Scientist: The target is a KTSC domain-containing protein from Sphingobacteriaceae: MPSTVISKVTYNSNTRILRVDYVSGQAYLYKEVPESVYKELKASLVKGRYLTHFIKGRYAFEKLIDG

The starting antibody Fv is: VH: QVQLVQSGAEVKKPGSSVKVSCKASGGTFSDFNFSWVRQAPGQGLEWMGWILVEYRETNYAQKFQGRVIITADESSNTAYMELNSLKSEDTAVYYCAKELTLPGYGGFSIPTGALDIWGQGTMVTVSS VL: DIVLTQTPLSLPVSLGDQASISCRSSQSVVIGNEELPVHWYLQKPGQSPKLLIYKNSNRFSGVPDRFSGSGSGTDFTLKISRVEAEDLGVYFCSQMTPSLKTTFGAGTKLELK

Predicted complex (target, then binder):
């Protein structure tokens, strides 16, 4: 079960929070993400690679705790 | 203090394959992203593809898709590029290069797309 | 694929001259609102390329401050304020956009008049 397989991407333009849900059940909230970055991620044919190169490390994040 | 040392020059016949090695010393190999870039005599730089060692993920230039295989062996700290079905047009110096990464949030490294450490190059000559 | 067009292809100079090299992309390379993933390299004769400038304007470690990069959208420039003999060679620009494929410009040879 690869941890890099994204199941869902959601974005709130008012809060500028990007939510990434993985097939594994893990979820991350990325803060202060420009809407243009969300649109690029959404349009990407290689979303996991885009996230690795252009989102991870660049934006503060919280890992959501199941339960 | 990261260094990349490549395997020696090769002379190949058309239709054969070549596999160039790139041994890294220093740093943490699994954190490295490598690109392979070639340069025909008197010509510019041509990107062939990259590998993210940690994820074993590759991406290839369209021109080389189907002919190039980029791999990495963590046990030997060595990246490899294999080019199949060689033609005389493949005569070039082949470089491996490491991507520059910057520190980021949560301990993640930020890839820049820039290539900060280059191997010495490997001349591959394809001739009948 | 994004094509990077460098001009001029050859730039003859005298030592001490200011030099300016252009790199134009076939489409915007901006990532998000602000990131410009355009990089510059110098290749001296018989050597591997060396990184000079990354992300448009950041000088790599050990690169003299006479080198500067600037640009936006599709148009990027490398400037050398006072050319020294060690600066002679071929300059390449490169980019990596959201497609995660790298392309290089064809190169600009900086050479003595």
């Amino acid at each position: 079960m690869p941890s890099t397989v994204i199941s869902k991407v959601t974005y709130n333009s008012n809060t500028r929070i990007l939510r990434v849900d993985y097939v594994s059940g893990q979820a991350y909230l990325y803060k202060e993400v420009p809407e243009s970055v969300y649109k690029e991620l959404k349009a990407s044919l290689v979303k996991g690679r885009y996230l690795t190169h252009f989102i991870k490390g660049r934006y503060a994040f919280e890992k959501l705790i199941d339960g | 203090q990261v260094q990349l040392v490549q395997s020696g020059a090769e002379v190949k016949k058309p239709g054969s394959s070549v596999k160039v090695s790139c041994k890294a010393s220093g740093g943490t190999f699994s954190d490295f992203n490598f690109s392979w870039v070639r340069q025909a005599p008197g010509q510019g730089l041509e990107w062939m593809g990259w590998i993210l060692v940690e994820y074993r993920e590759t991406n290839y230039a369209q021109k080389f898709q189907g002919r190039v295989i980029i791999t990495a062996d963590e046990s030997s700290n060595t990246a490899y590029m294999e080019l199949n079905s060689l033609k005389s047009e493949d005569t070039a110096v082949y470089y491996c290069a490491k991507e520059l990464t910057l520190p980021g949030y949560g301990g993640f490294s930020i890839p820049t797309g820039a290539l900060d450490i280059w191997g010495q190059g490997t001349m591959v000559t394809v001739s009948s | 694929d994004i094509v990077l067009t460098q001009t001029p292809l050859s730039l003859p100079v005298s030592l001490g001259d200011q030099a300016s090299i252009s790199c134009r992309s076939s489409q915007s390379v901006v990532i998000g609102n602000e990131e410009l993933p355009v990089h510059w390299y110098l290749q001296k004769p018989g050597q591997s390329p060396k990184l000079l400038i990354y992300k448009n304007s950041n000088r790599f470690s050990g690169v003299p401050d006479r080198f500067s990069g600037s640009g936006s959208g599709t148009d990027f420039t490398l400037k050398i304020s006072r050319v020294e003999a060690e600066d002679l060679g071929v300059y390449f620009c490169s980019q990596m956009t959201p497609s995660l494929k790298t392309t290089f410009g064809a190169g600009t040879k900086l050479e003595l008049k």

How does it sit?

Colleague: All structures and binding outcomes here are computed, not measured. Numbering is sequential along each chain; H: and L: mark the antibody's heavy and light chains, and unprefixed residues are the target's.

The Fv covers the helix around His53 and the loop after it. H:Trp50, H:Leu52 and H:Pro111 pack against His53, and H:Glu57 forms a salt bridge with Arg49. From CDR-H3, H:Tyr105 lies along Gly57 through Ala60, while H:Phe108 meets Lys56 and Phe61. L:Leu100 rests on Arg49, His53 and Phe54, and CDR-L1 reaches Ser36 and Glu40.

Scientist: Taking the best design so far as each trial's parent, does H:I110T hurt binding?

Colleague: Yes, predicted binding falls. Isoleucine packs on Gly57 and Arg58, but the smaller, polar threonine keeps only Arg58. New hydrogen bonds elsewhere, to Lys56 and His53, apparently don't compensate.

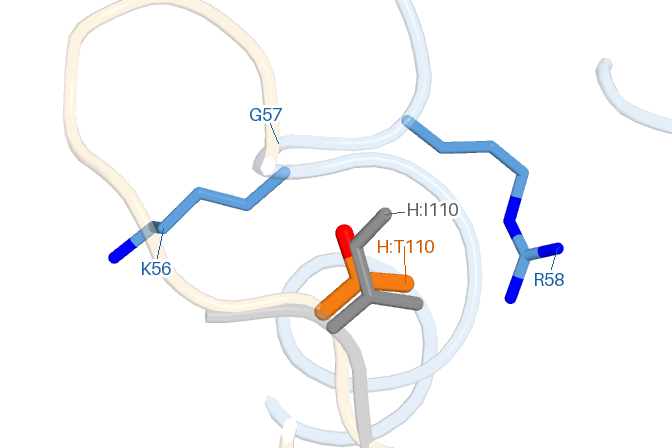
H:I110T beside Lys56, Gly57 and Arg58, with the old side chain gray, the new one orange and target residues blue. The close-ups each come from a single predicted structure, whose polar contacts are dashed; only those that persist from model to model count as bonds in the text.

Scientist: Is binding preserved, improved or reduced following L:G32R?

Colleague: Preserved, by prediction. Glycine's backbone hydrogen bond to Glu40 gives way to a salt bridge, plus contacts with Ser36 and Val37. But the pose shifts and H:Glu57 loses its salt bridge with Arg49, so gains and losses may cancel.

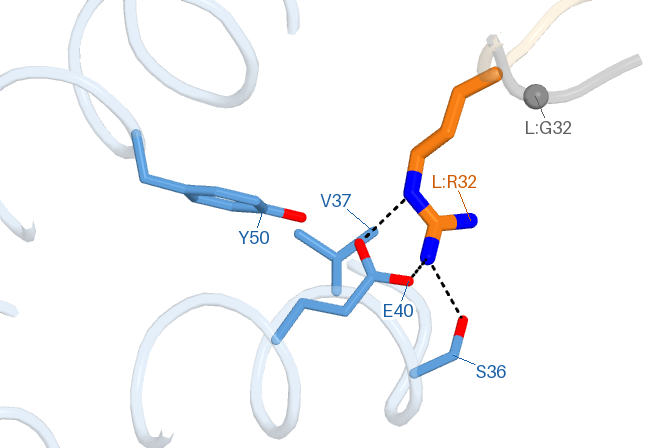
L:G32R near Ser36, Val37 and Glu40, with the old binder laid onto the new pose.

Scientist: Does H:Y105S + L:L36A + L:F60A undermine what the parent does well?

Colleague: Yes, predicted binding drops sharply, and no reliable pose emerges. Serine lacks the ring that covers Gly57 through Ala60. The light-chain residues have no steady target contact in the parent but could support their loops, so the blame can't be assigned.

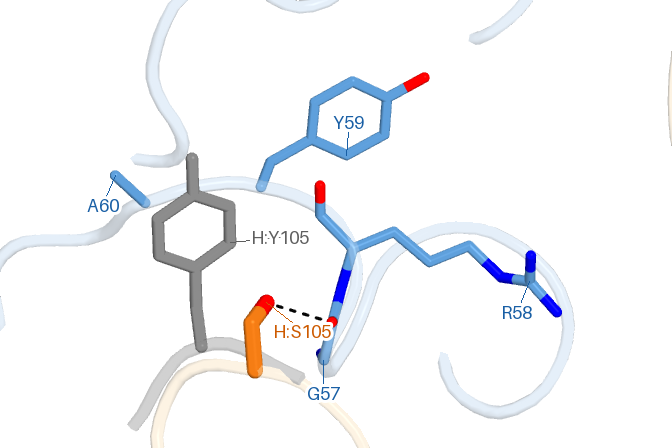
H:Y105S beside Gly57, Arg58, Tyr59 and Ala60.

Scientist: Does H:G104S hurt?

Colleague: Yes, it is expected to weaken binding. The glycine only grazes Gly57, yet with serine the placement becomes uncertain. Glycine permits backbone angles that other residues resist, and CDR-H3 may need them.

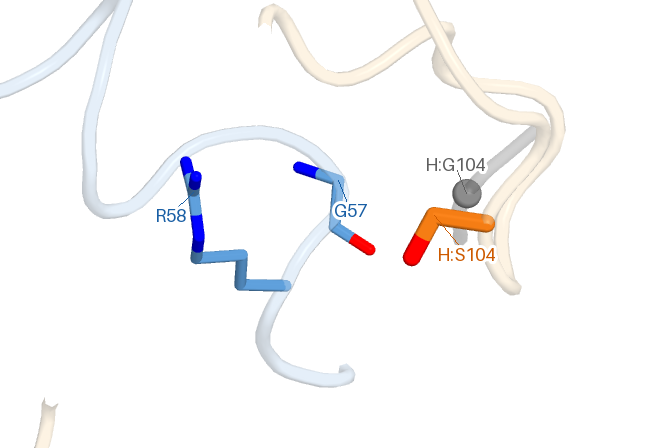
H:G104S near Gly57 and Arg58, with the variant laid onto the parent's pose.

Scientist: With H:G104Q, is binding preserved, improved or reduced?

Colleague: Greatly reduced in the model, with no dependable pose. Glutamine is longer than serine, which suggests crowding near Gly57 as well.

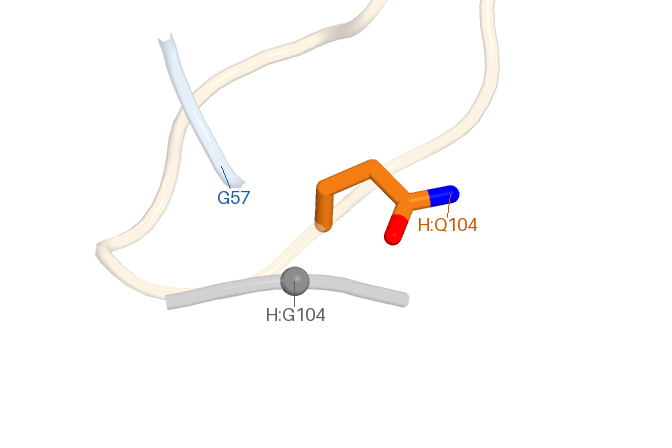
H:G104Q beside Gly57.

Scientist: Does H:F108Y + L:G32L + L:P98R undermine the parent?

Colleague: No, it is predicted to keep pace. Tyrosine retains phenylalanine's packing on Lys56 and Phe61. L:Leu32 trades the Glu40 hydrogen bond for packing on Phe54 and Arg58, while L:Arg98 gives up proline's Tyr50 contact and pairs with Glu40. With no net gain, the parent stays.

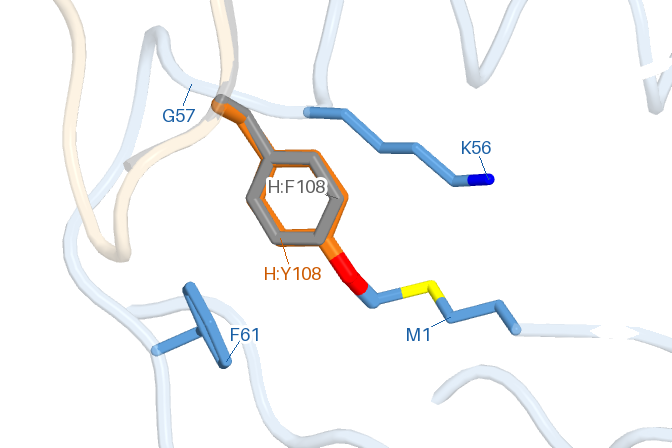
H:F108Y among Lys56, Gly57 and Phe61.

Scientist: Does H:P111S hurt binding?

Colleague: Yes, the prediction is weaker, and the pose is doubtful. Proline packs on His53, and its backbone hydrogen-bonds to Arg58. Serine probably sacrifices both the ring's packing and the stiffness that positions this backbone.

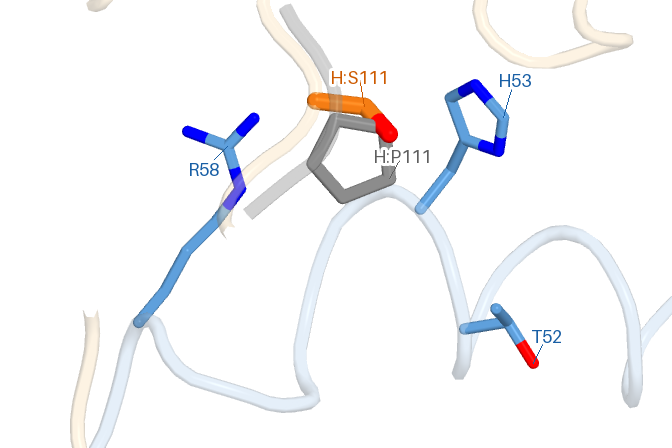
H:P111S near Thr52, His53 and Arg58.

Scientist: Is binding preserved, improved or reduced by H:G106T?

Colleague: Reduced, as computed, with no settled placement. This glycine just brushes Phe61, so branched threonine may disturb the loop's shape more than any direct contact.

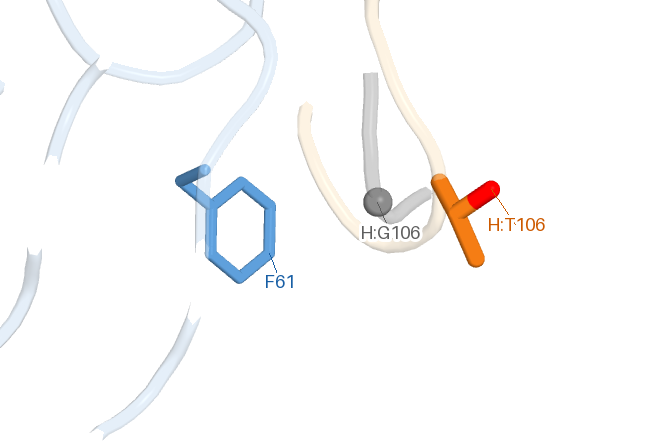
H:G106T beside Phe61.

Scientist: Does H:G104N undermine the parent?

Colleague: Yes, heavily, in the prediction, and the pose is again unresolved. Asparagine often tolerates glycine-like backbone angles, so its failure hints that space beside Gly57 matters too.

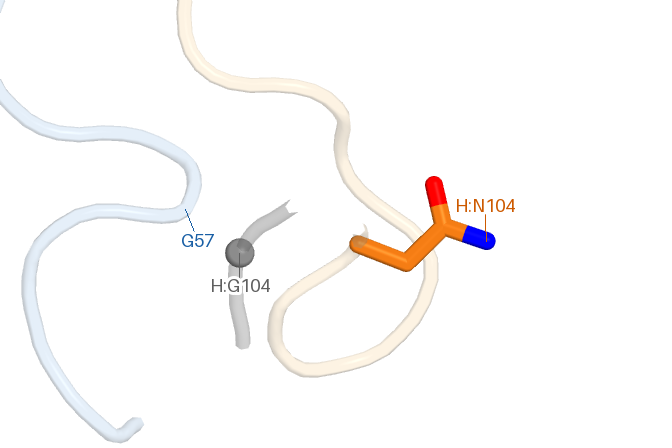
H:G104N near Gly57, with the variant laid onto the parent's pose.

Scientist: Does H:Y55W + H:Y105F + H:I110V hurt?

Colleague: Yes, modelled binding declines and the placement is unreliable. These conservative mutations enlarge the ring at Thr4, remove a hydroxyl from the ring along Gly57 through Ala60, and shorten the side chain on Gly57 and Arg58. This trial can't separate their effects.

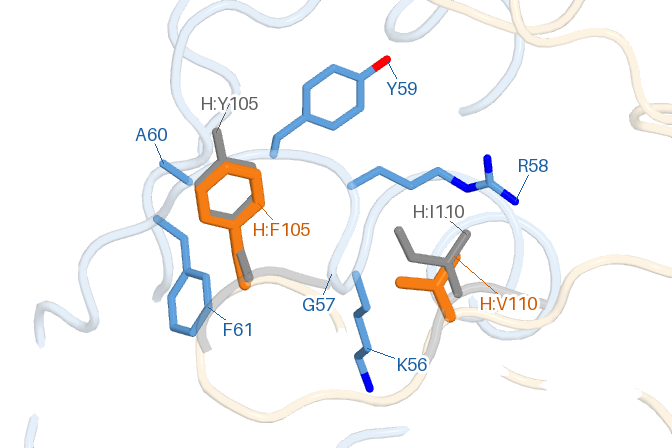
H:Y105F and H:I110V along Lys56 through Phe61.

Scientist: Is binding preserved, improved or reduced following L:N33S?

Colleague: It is expected to be preserved. Asparagine packs on Pro34 and hydrogen-bonds to Ser36 through its backbone, while serine makes no lasting contact. Neighbouring L:Gly32 takes over the bond to Ser36, perhaps covering the loss. The parent stays.

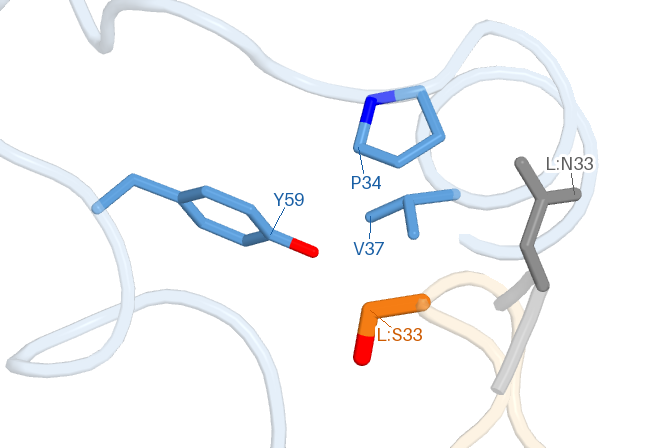
L:N33S near Pro34, Val37 and Tyr59, with the old binder laid onto the new pose.

Scientist: Does H:G104D undermine the parent?

Colleague: Yes, the predicted loss is large, with no trustworthy pose. Aspartate might seem suited to a loop carrying Lys56 and Arg58, but every replacement tried here fares worse than glycine, suggesting that fit outweighs charge.

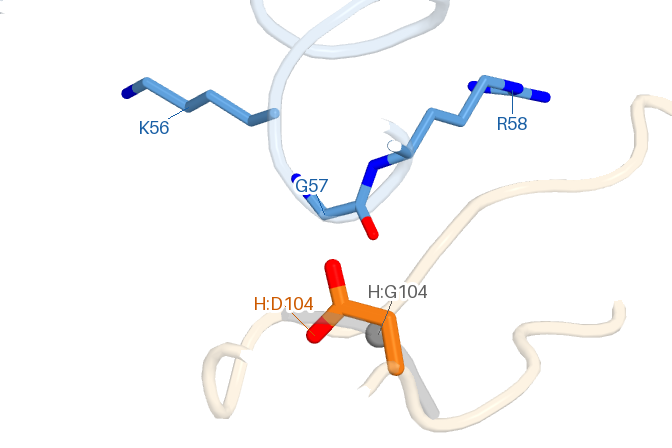
H:G104D near Lys56, Gly57 and Arg58, with the variant laid onto the parent's pose.

Scientist: Does L:L100F hurt binding?

Colleague: No, it is predicted to help, and this becomes the parent. Phenylalanine keeps leucine's contacts with Arg49, His53 and Phe54 and adds Val46 and Tyr50. The pose shifts: H:Trp50 and H:Leu52 leave His53 and gain Val46 and Arg49 respectively. The salt bridge from H:Glu57 to Arg49 goes, and one from H:Glu54 to Lys56 appears. Both broader hydrophobic packing and the new seating may contribute.

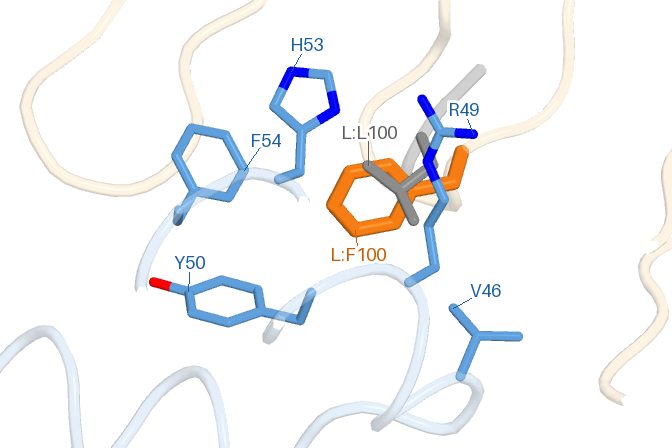
L:L100F against Val46, Arg49, Tyr50, His53 and Phe54.

Scientist: Is binding preserved, improved or reduced by H:G106P?

Colleague: Reduced, the model says. Glycine's faint touch on Phe61 disappears, and H:Tyr55 loses Ile6. Like threonine, proline restricts the backbone, so this position probably needs glycine's freedom.

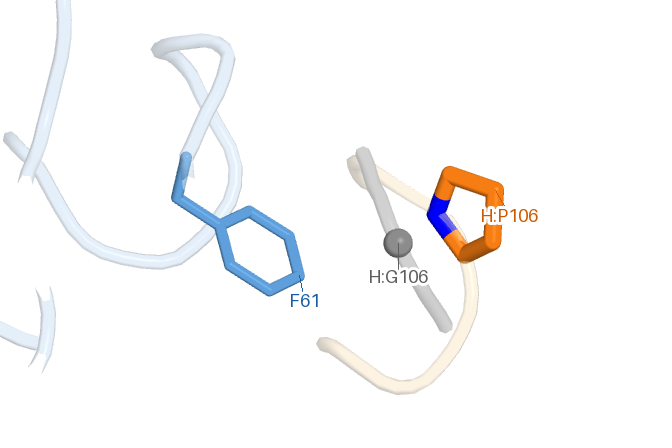
H:G106P near Phe61.

Scientist: Does H:Y105R undermine the parent?

Colleague: No, it builds on it in the prediction and is carried forward. Arginine keeps tyrosine's backbone-to-backbone hydrogen bond with Gly57 and its packing on Gly57 and Tyr59. It also reaches Ala60, and swaps packing on Arg58 for a hydrogen bond to that residue's backbone. A long side chain with a hydrogen-bonding tip seems to suit this loop.

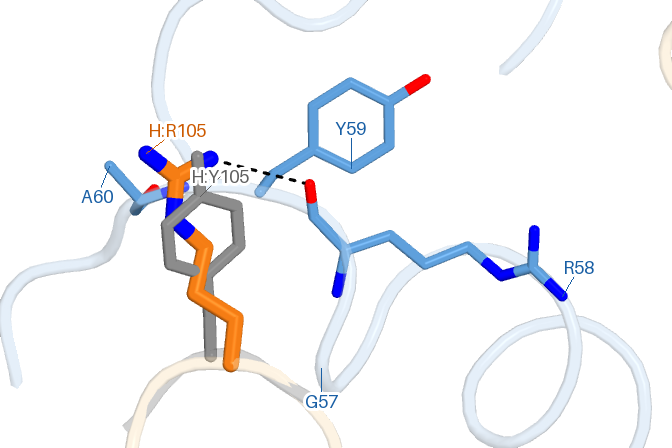
H:Y105R along Gly57, Arg58, Tyr59 and Ala60.

Scientist: Does L:V38P + L:M96L + L:F100L hurt?

Colleague: No, computed binding improves, giving a new parent. Neither valine nor proline at L:38 steadily touches the target, and L:Leu96 only skims Arg49 and His53, whereas methionine packs on Arg49. The restored L:Leu100 loses His53 but holds Val46, Arg49, Tyr50 and Phe54, so that reach doesn't require phenylalanine.

Elsewhere, H:Glu54 and H:Pro111 gain backbone hydrogen bonds to Thr4 and His53, and H:Arg56 meets Ser3, though some packing is lost. The loops may settle better, but no single mutation can take the credit.

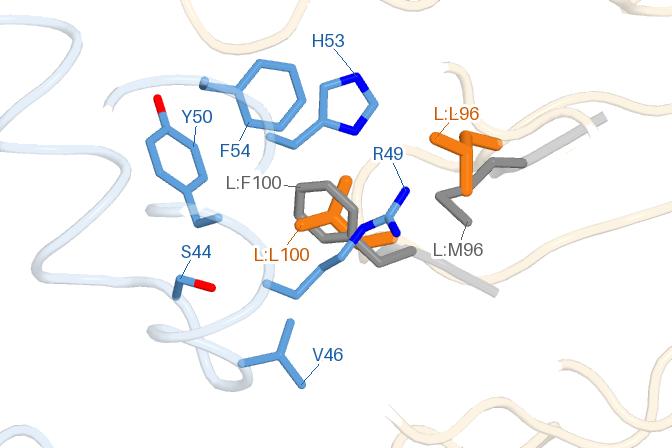
L:F100L and L:M96L near Val46, Arg49, Tyr50, His53 and Phe54.

Scientist: Is binding preserved, improved or reduced following H:N33D + H:E57F + L:G32F?

Colleague: Strongly reduced, by prediction, with no credible pose. In the parent, H:Glu57 hydrogen-bonds to the backbone of Lys47, Gly48 and Arg49, which phenylalanine's side chain cannot do. That is a plausible cause, but the trial also adds charge at H:33, near Arg49, and bulk at L:32, whose backbone bonds to Glu40.

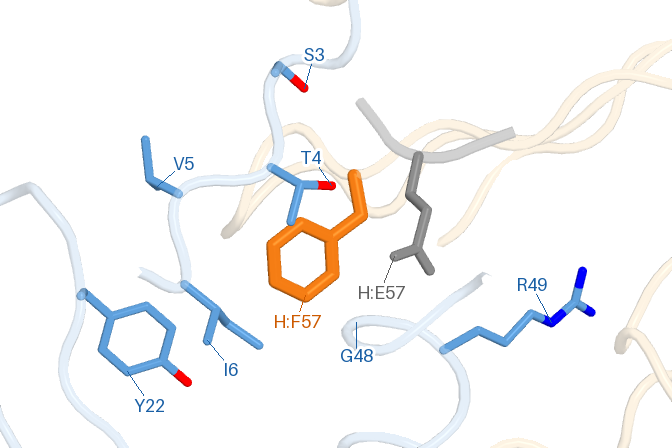
H:E57F near Thr4, Ile6, Tyr22, Gly48 and Arg49.

Scientist: Does H:R56K + H:T58A + H:I110P undermine the parent?

Colleague: Yes, binding is expected to weaken. Lysine loses arginine's contacts with Met1 and Ser3, and the H:Glu54 bond to Thr4 goes too. Alanine, like threonine, hardly meets Val46. Proline packs on His53 instead of Gly57 and Arg58. Losses at either the target's N-terminus or its Gly57 loop could be responsible.

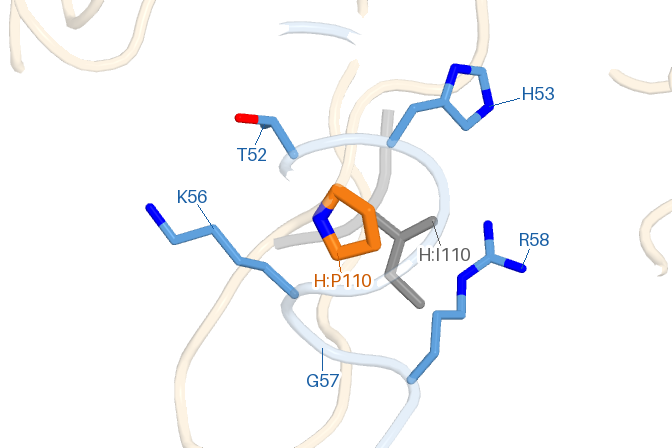
H:I110P near His53, Gly57 and Arg58.

Scientist: Which design is best overall?

Colleague: The one carrying H:Y105R + L:V38P + L:M96L, with L:100 back at leucine. It has a confidently modelled interface and is predicted to bind far better than the start: VH: QVQLVQSGAEVKKPGSSVKVSCKASGGTFSDFNFSWVRQAPGQGLEWMGWILVEYRETNYAQKFQGRVIITADESSNTAYMELNSLKSEDTAVYYCAKELTLPGRGGFSIPTGALDIWGQGTMVTVSS VL: DIVLTQTPLSLPVSLGDQASISCRSSQSVVIGNEELPPHWYLQKPGQSPKLLIYKNSNRFSGVPDRFSGSGSGTDFTLKISRVEAEDLGVYFCSQLTPSLKTTFGAGTKLELK

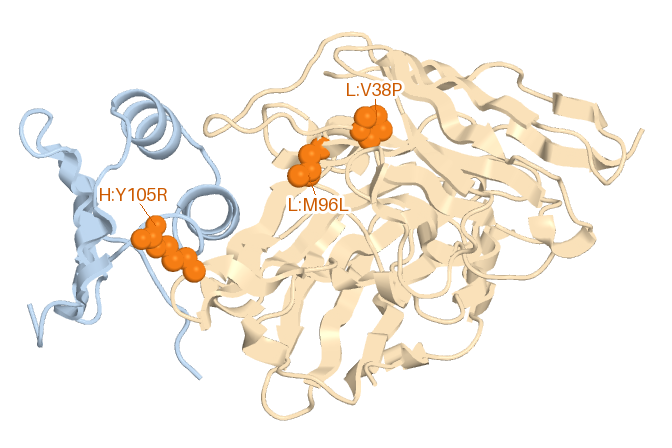
The final complex, with the target pale blue, the binder pale orange and side chains that differ from the start as orange spheres.

Scientist: So what does this target want from a binder?

Colleague: The predictions favor hydrophobic cover over Val46, Arg49, Tyr50 and Phe54, from leucine or phenylalanine at L:100, with H:Trp50 and H:Leu52 alongside. Along Lys56 through Phe61, they favor arginine at H:105, an aromatic ring at H:108 and isoleucine at H:110, with H:Pro111 against His53.

Polar groups complete the modelled fit. H:Glu57 bonds to the backbone of Lys47 through Arg49, and H:Glu99, H:Glu54 and L:Glu34 pair with Arg49, Lys56 and Arg58 respectively. H:Tyr55 and H:Arg56 hold the target's N-terminal stretch, although none of these polar residues is tested alone.

L:32 and L:33 tolerate some change without predicted gain. The predictions argue against replacing H:Gly104 or H:Gly106, however little they touch, and against putting small polar side chains at H:110 or H:111.